# Side-chain recognition between a minibinder and S-ribosylhomocysteine lyase

The target was S-ribosylhomocysteine lyase, a bacterial enzyme associated with quorum sensing. Its modelled binding site comprised an exposed β-strand, a helical segment near the N-terminus and neighbouring loops.

Target sequence: MVKVESFELDHTKVKAPYVRKAGIKIGPKGDIVSKFDLRFVQPNKELLSDKGMHTLEHFLAGFMREKLDDVIDISPMGCKTGFYLTSFGDIDVKDIIEALEYSLSKVLEQEEIPAANELQCGSAKLHSLELAKSHAKQVLENGISDKFYVE

Starting minibinder, 90 residues: GIFDFQGYRLLLEPEEDKENGVFRVYVYYIDPDTGEEKPIAIVTVETKDGENSYDIEFEYYAIPDFFNLEWYRFVLDKSDQLIDEYKANQ

In silico complex, binder last:
């Protein structure tokens, strides 16, 4: 019998890019909230740039909602390797992947950054369209898997 | 306790977290070939005013029939059962 491992995600055993369903919360009235990891780059090996990640956050906020109806929030991971997505309902990982592929492809077509001004953004100068596109291209070229563990 | 979900054997082990006022149910999948107990989820159950809310954190998803509404309902029902039995027995 193989010894039981930790219940926490082992970041040394994952292969980015991937989407994983990280958890589900079910409230006392039966409402469901699902949480997903949108892992862009390999943990402990790469980081998203601050400017690229901030710009991607602005784009993903809009483009992901074009495909997904009940997104609560999309926020950068503190480790700078991807984003968290939270949504009402239980969403299939493959639908998240399709929305993400759509969104990143749309980023590659953009010539302006949404809401990158002092009125709408707390750090309006912390942006780079070029770095956001570079990250988006890399993720799409590597392919987004629904299989996050390599073994 | 051990339960059968659609032919899959699941081990659910409840633990009271008195410090945070919740129960945690550790969910394992028992590999039928090796007997390995693979950690797949932790269910945290909070009871307030006689109503439960649940937080399920996933670790491992290798089984295609898991992590859908039918699986959640099964695991939550069994979690509630185990917690009730725990409370009845101290």
């Amino acid at each position: 019998m193989v010894k039981v491992e930790s219940f926490e995600l082992d970041h040394t055993k994952v292969k980015a890019p991937y989407v994983r369903k990280a958890g589900i919360k079910i409230g006392p009235k039966g409402d469901i909230v699902s949480k997903f990891d949108l892992r862009f780059v390999q943990p402990n090996k790469e980081l998203l740039s601050d400017k690229g990640m901030h710009t991607l956050e602005h784009f993903l906020a809009g483009f992901m909602r074009e495909k997904l109806d009940d997104v609560i929030d999309i926020s950068p991971m503190g480790c700078k390797t991807g984003f968290y997505l939270t949504s009402f309902g239980d969403i299939d990982v493959k639908d998240i992947i399709e929305a993400l592929e759509y969104s990143l492809s749309k980023v590659l077509e953009q010539e302006e950054i949404p809401a990158a001004n002092e009125l709408q953004c707390g750090s309006a100068k912390l942006h780079s369209l070029e770095l956001a596109k570079s990250h988006a291209k890399q993720v799409l070229e590597n392919g987004i898997s629904d299989k996050f563990y390599v073994e | 306790g051990i339960f059968d979900f659609q032919g899959y054997r699941l081990l659910l082990e409840p633990e009271e977290d008195k410090e945070n006022g919740v129960f945690r149910v550790y969910v394992y999948y028992i590999d039928p070939d090796t007997g390995e107990e693979k950690p797949i989820a932790i269910v945290t159950v909070e009871t307030k005013d006689g109503e439960n809310s649940y937080d399920i954190e996933f670790e491992y998803y290798a089984i295609p029939d898991f992590f859908n509404l039918e699986w959640y309902r099964f695991v939550l029902d069994k979690s509630d059962q185990l917690i009730d039995e725990y409370k009845a027995n101290q």

All structures and outcomes were computational predictions, and none was measured. Each variant was built on the baseline, meaning the best design up to that point. Residues belong to the binder unless identified as the target's.

## 1. Glu36→Asp and Asp55→Thr

Glu36, on strand 4, had no persistent target contact, and Asp55, on strand 5, only grazed target Ile24 and Lys25. The variant was level with the starting design by the score and was not retained. Both new residues were similarly peripheral, which probably explained the tolerance.

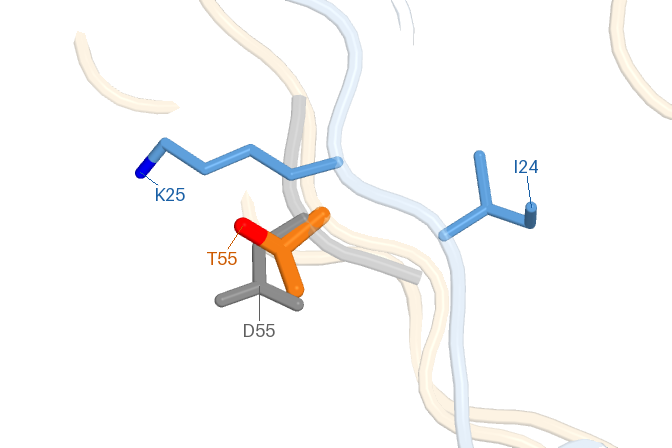
Asp55→Thr beside target Ile24 and Lys25, with the old side chain gray, the new one orange and target residues blue. The close-ups each come from a single predicted structure, whose polar contacts are dashed; some don't hold up in repeat predictions, and the text doesn't count them.

## 2. Phe58→Trp

Phe58, on strand 5, lay across target Lys21 through Ile24, while its backbone hydrogen-bonded to target Arg20 and Ala22. The variant was predicted to bind far more weakly and was discarded. It could not be placed reliably on the target, so overcrowding by the larger indole ring remained a conjecture.

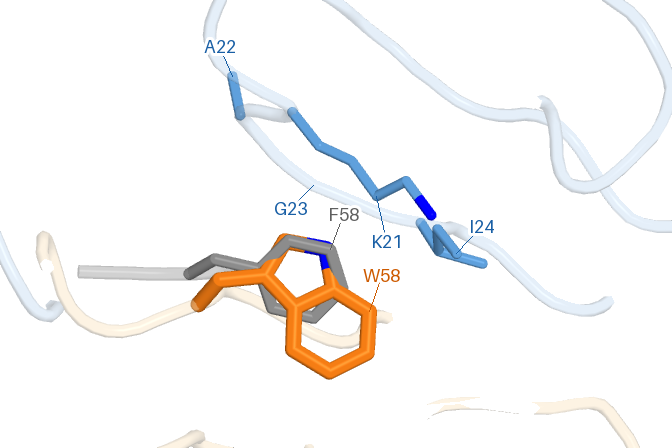
Phe58→Trp with target Lys21 through Ile24.

## 3. Tyr60→Gln

The loop residue Tyr60 rested against target Tyr149. With glutamine there, the design was superior by the score and became the baseline. Gln60 preserved the contact and added a hydrogen bond to the same tyrosine, while Phe67 settled against target Lys21. The flexible amide may have reached a bonding geometry unavailable to the rigid ring.

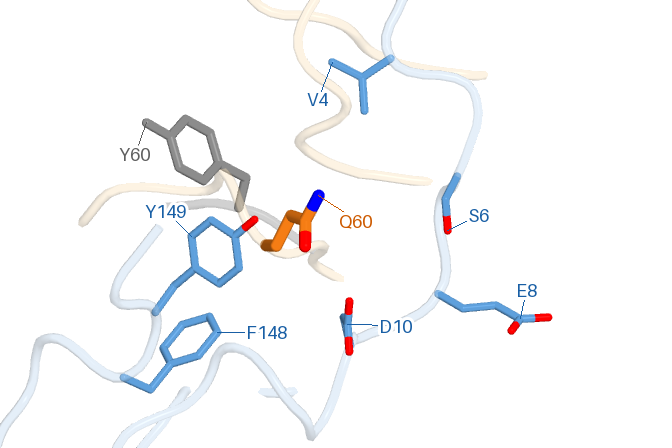
Tyr60→Gln among target residues including Asp10, Phe148 and Tyr149.

## 4. Tyr28→Trp and Phe67→Gln

Tyr28, on strand 3, contacted target Phe7, and the loop residue Phe67 contacted target Lys21. The variant was expected to be a much stronger binder, and both substitutions were carried forward. Each new residue kept its predecessor's partner, and Gln67 also hydrogen-bonded to the lysine through its backbone. Either a broader aromatic face or a better-seated polar loop could have helped.

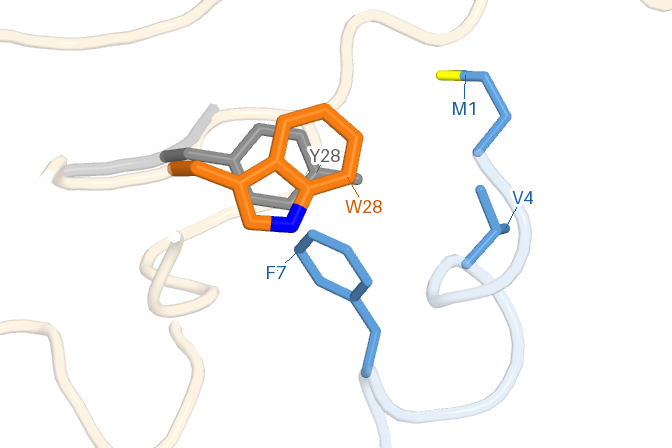
Tyr28→Trp with target Met1, Val4 and Phe7.

## 5. Ile56→Tyr and Phe58→Leu

On strand 5, Ile56 paired backbone to backbone with target Ile24, and Phe58 covered target Lys21 through Ile24. This combination was far inferior by the score and was dropped. Both positions kept their backbone bonds, and Tyr56 leaned on target Ile24, but Leu58 lost the ring's packing. Gln67 and Tyr72 also lost hydrogen bonds to target Lys21. Strand pairing alone was apparently insufficient, although neither substitution was isolated.

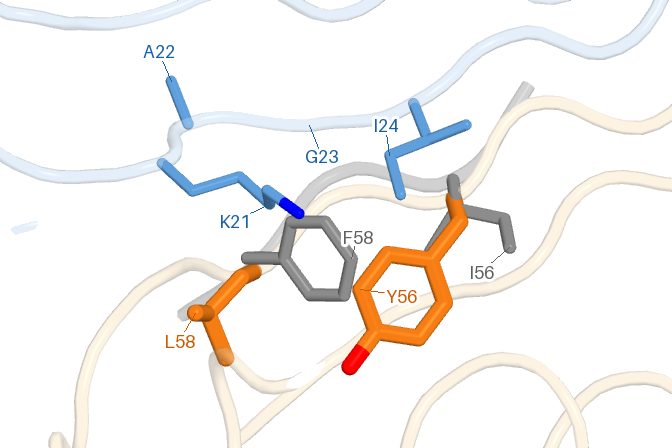
Phe58→Leu and Ile56→Tyr with target Lys21 through Ile24.

## 6. Val27→Ile

Val27, on strand 3, made only glancing contact with target Phe7. Predicted binding was essentially unchanged, and the baseline stood. Ile27 was equally marginal, so its extra carbon presumably buried little target surface.

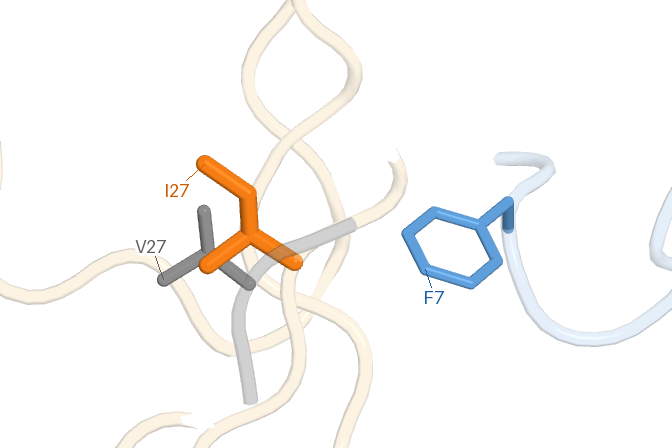
Val27→Ile near target Phe7.

## 7. Asn68→Arg

Asn68 occupied a loop just within reach of target Asp90. The variant was comparable by the score and was not adopted. Gln67 gained a hydrogen bond to the backbone of target Lys21, but Arg68 formed no salt bridge with the aspartate. Merely placing opposite charges nearby seemed to offer little.

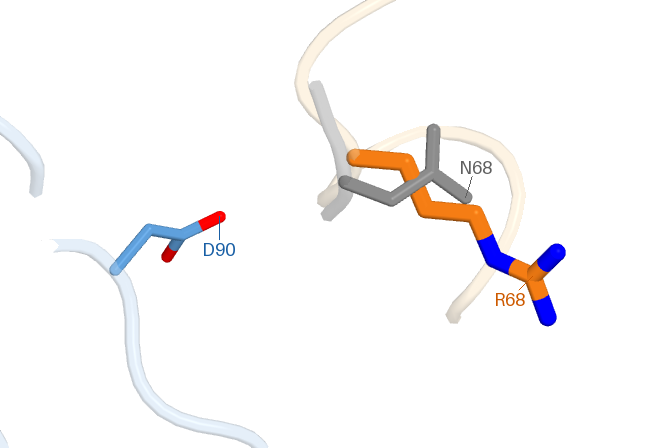
Asn68→Arg near target Asp90.

## 8. Tyr26→Phe and Phe58→Val

Tyr26, on strand 3, contacted target Val4 and Phe7, while Phe58 lay along the target strand. Much weaker binding was predicted, and the baseline was kept. Phe26 retained both partners and added target Val2, whereas Val58 kept only its backbone bonds. Hydrogen bonds from Gln60 to target Tyr149 and from Tyr72 to target Lys21 disappeared. Valine was probably too short to replace the ring, though an effect of Phe26 could not be excluded.

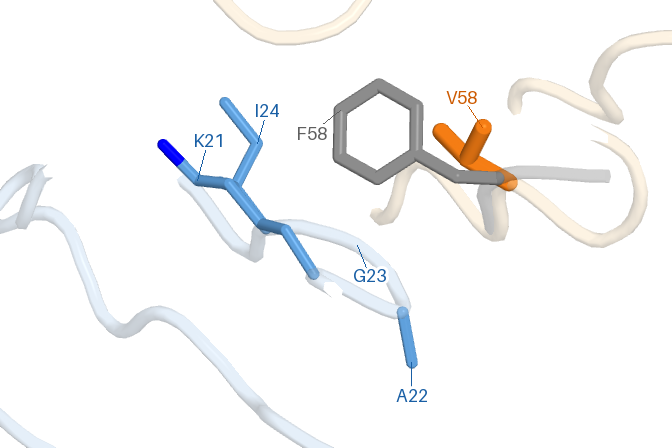
Phe58→Val with target Lys21 through Ile24.

## 9. Ile42→His

Ile42, on strand 4, was among the residues surrounding target Phe7. The histidine variant was expected to bind about as tightly, so isoleucine stayed. His42 maintained the contact, suggesting some latitude here. Elsewhere, gains at Ile56 and Gln67 accompanied the loss of Gln60's hydrogen bond to target Tyr149.

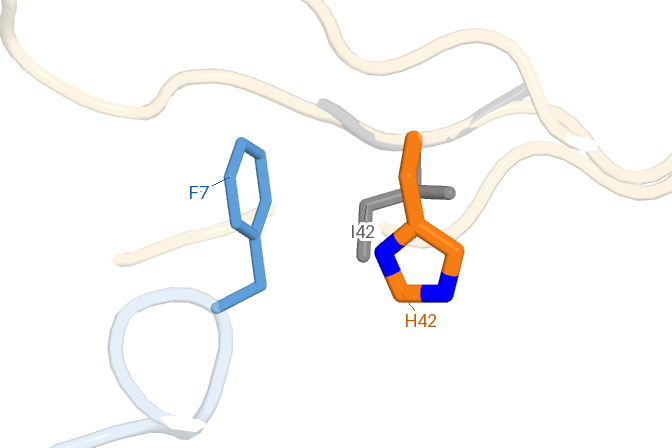
Ile42→His beside target Phe7.

## 10. Tyr72→Phe

From helix 1, Tyr72 hydrogen-bonded to target Lys21 and Asp90 and pressed against target Ile24 and Asp90. Removing its hydroxyl made the design far inferior by the score, and tyrosine was retained. Phe72 preserved the packing but could form neither bond. Gln60 and Gln67 also lost hydrogen bonds, so the hydroxyl plausibly organized a wider polar network.

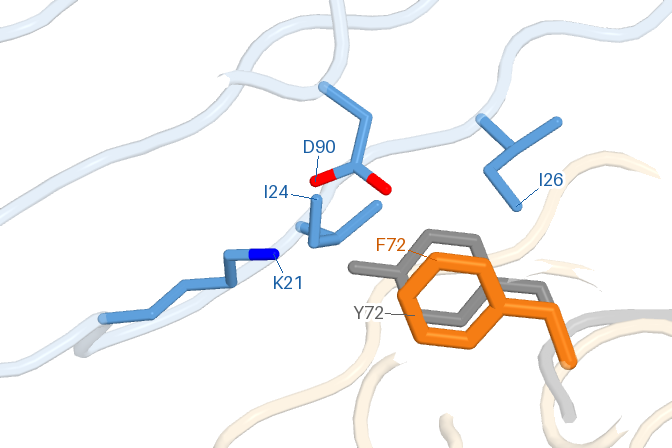
Tyr72→Phe with target Lys21, Ile24, Ile26 and Asp90.

## 11. Glu59→Gly and Leu76→Thr

The loop residue Glu59 lay against target Phe7, and Leu76, on helix 1, against target Ile26. The variant was predicted to bind more tightly and became the baseline.

Both smaller residues scarcely reached the target. Gln60 left target Tyr149 and hydrogen-bonded to the backbone of target Lys13, Gln67 bonded to the backbone of target Lys21, and Ile42 reached target Val4. Glycine may have freed the loop to rearrange, but its contribution could not be separated from threonine's.

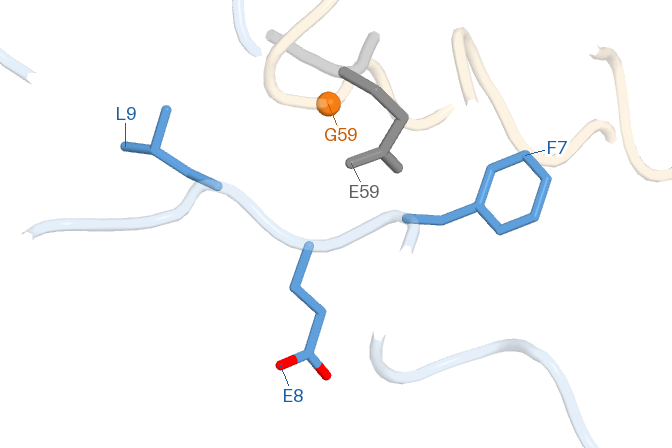
Glu59→Gly with target Phe7, Glu8 and Leu9.

## 12. Tyr54→Arg and Phe58→Leu

Tyr54, on strand 5, engaged target Ile26 through both backbone pairing and packing, and Phe58 spanned target Lys21 through Ile24. Expected to be a weaker binder, the variant was set aside. Arg54 kept only the backbone pairing. Leu58 contacted target Lys21 through Gly23 but missed Ile24, and the contacts gained in variant 11 were lost. Uncovering the two target isoleucines probably cost hydrophobic burial.

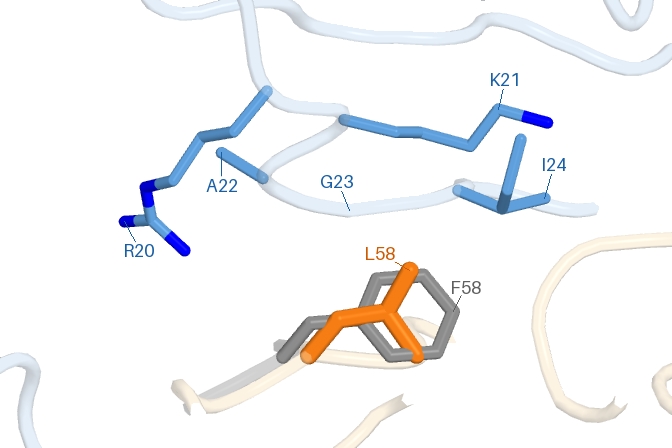
Phe58→Leu with target Arg20 through Ile24.

## 13. Glu51→His and Tyr54→Phe

On strand 5, Glu51 touched target Pro28 and Tyr54 covered target Ile26. The score scarcely moved, leaving the baseline in place. His51 only brushed the proline, and Gln60 traded its bonds to the target backbone for contact with target Tyr149. Phe54 preserved both pairing and packing, suggesting that this hydroxyl, unlike that of Tyr72, was dispensable.

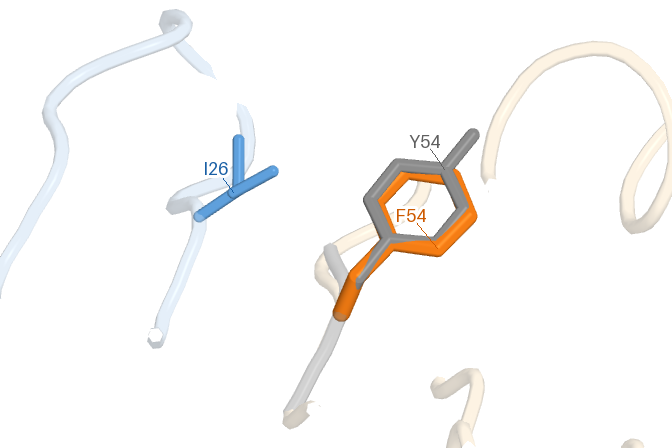
Tyr54→Phe beside target Ile26.

## 14. Ile40→Val and Ile42→Thr

On strand 4, Ile40 skirted target Phe7, while Ile42 contacted target Val4 and Phe7. Predicted affinity was much the same, and neither substitution was kept. Both new residues only grazed target Phe7, and Tyr26 lost contact with target Val4. The packing at position 42 therefore appeared to contribute little.

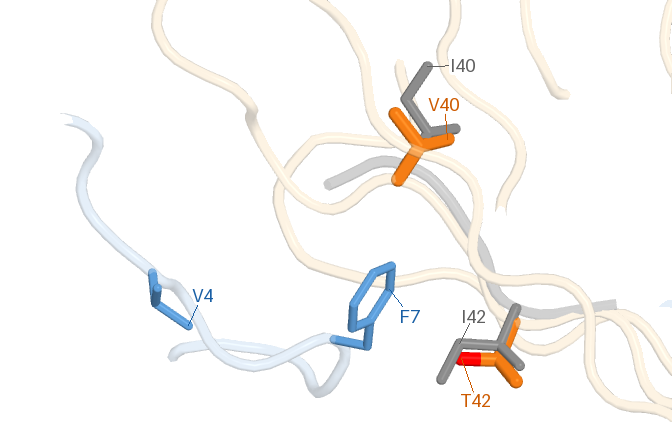
Ile42→Thr and Ile40→Val with target Val4 and Phe7.

## 15. Trp28→Tyr and Ile40→Val

Trp28 lay against target Lys3 and Phe7, with Ile40 at the fringe of the latter. The variant was neither superior nor inferior by the score, and the baseline remained. Tyr28 held only target Phe7, which seemed sufficient. This hinted that Gln67 had mattered more in variant 4, although the surrounding sequence now differed.

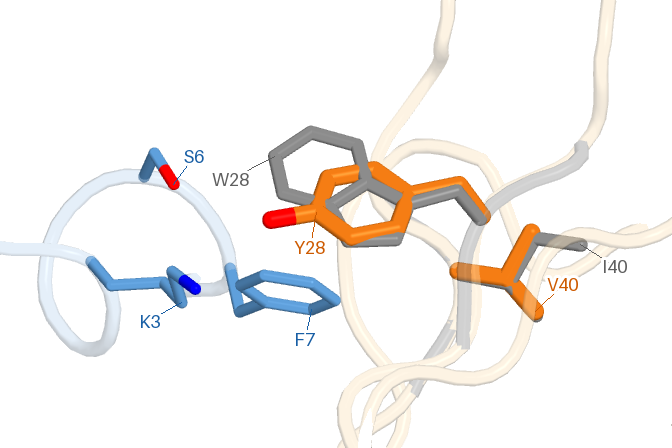
Trp28→Tyr and Ile40→Val with target Lys3, Ser6 and Phe7.

## 16. Tyr54→Ile and Asn68→Lys

Tyr54 rested on target Ile26, and Asn68 hardly reached target Asp90. The pair was predicted to bind more weakly and was rejected. Ile54 kept the backbone bond but lost the packing, while Lys68 stayed peripheral. Since arginine had been tolerated at position 68, loss of the ring at 54 was the likelier cause.

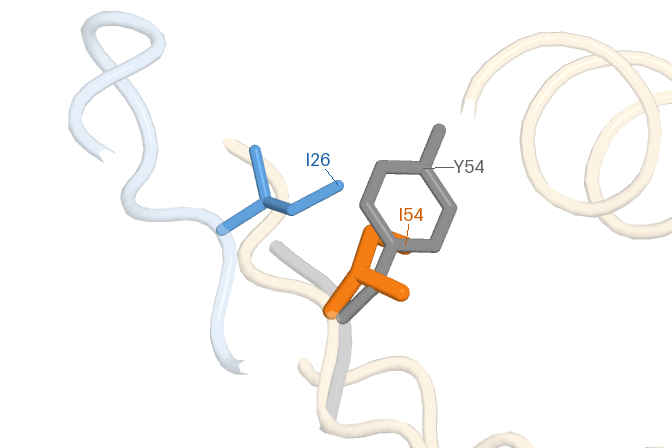
Tyr54→Ile beside target Ile26.

## The final design and the target's preferences

Variant 11 was the best overall and was predicted to bind far more tightly than the starting design. It carried Tyr28→Trp, Glu59→Gly, Tyr60→Gln, Phe67→Gln and Leu76→Thr.

Final sequence: GIFDFQGYRLLLEPEEDKENGVFRVYVWYIDPDTGEEKPIAIVTVETKDGENSYDIEFGQYAIPDFQNLEWYRFVTDKSDQLIDEYKANQ

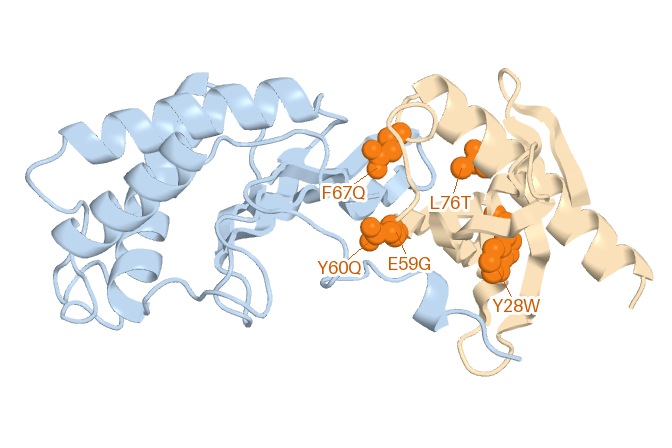
The final complex, with the target pale blue, the binder pale orange and side chains differing from the start as orange spheres.

The predictions favored a binder strand paired with target Ala22, Ile24 and Ile26 and reinforced by aromatic side chains: phenylalanine at 58, and tyrosine or phenylalanine at 54. They also favored tyrosine at 72, whose hydroxyl bridged target Lys21 and Asp90. The preferred loops offered hydrogen-bonding glutamines at 60 and 67, and glycine at 59 was favored jointly with threonine at 76. Around target Phe7 the requirements were looser, with tyrosine or tryptophan serving at 28 and several side chains at 42.

The changes to avoid, by these predictions, were a larger ring at 58, removal of the hydroxyl at 72 and, on the evidence of paired substitutions, nonaromatic residues at 54 or 58. Substitutions at the marginal positions 27, 36, 40, 55 and 68 brought no predicted benefit.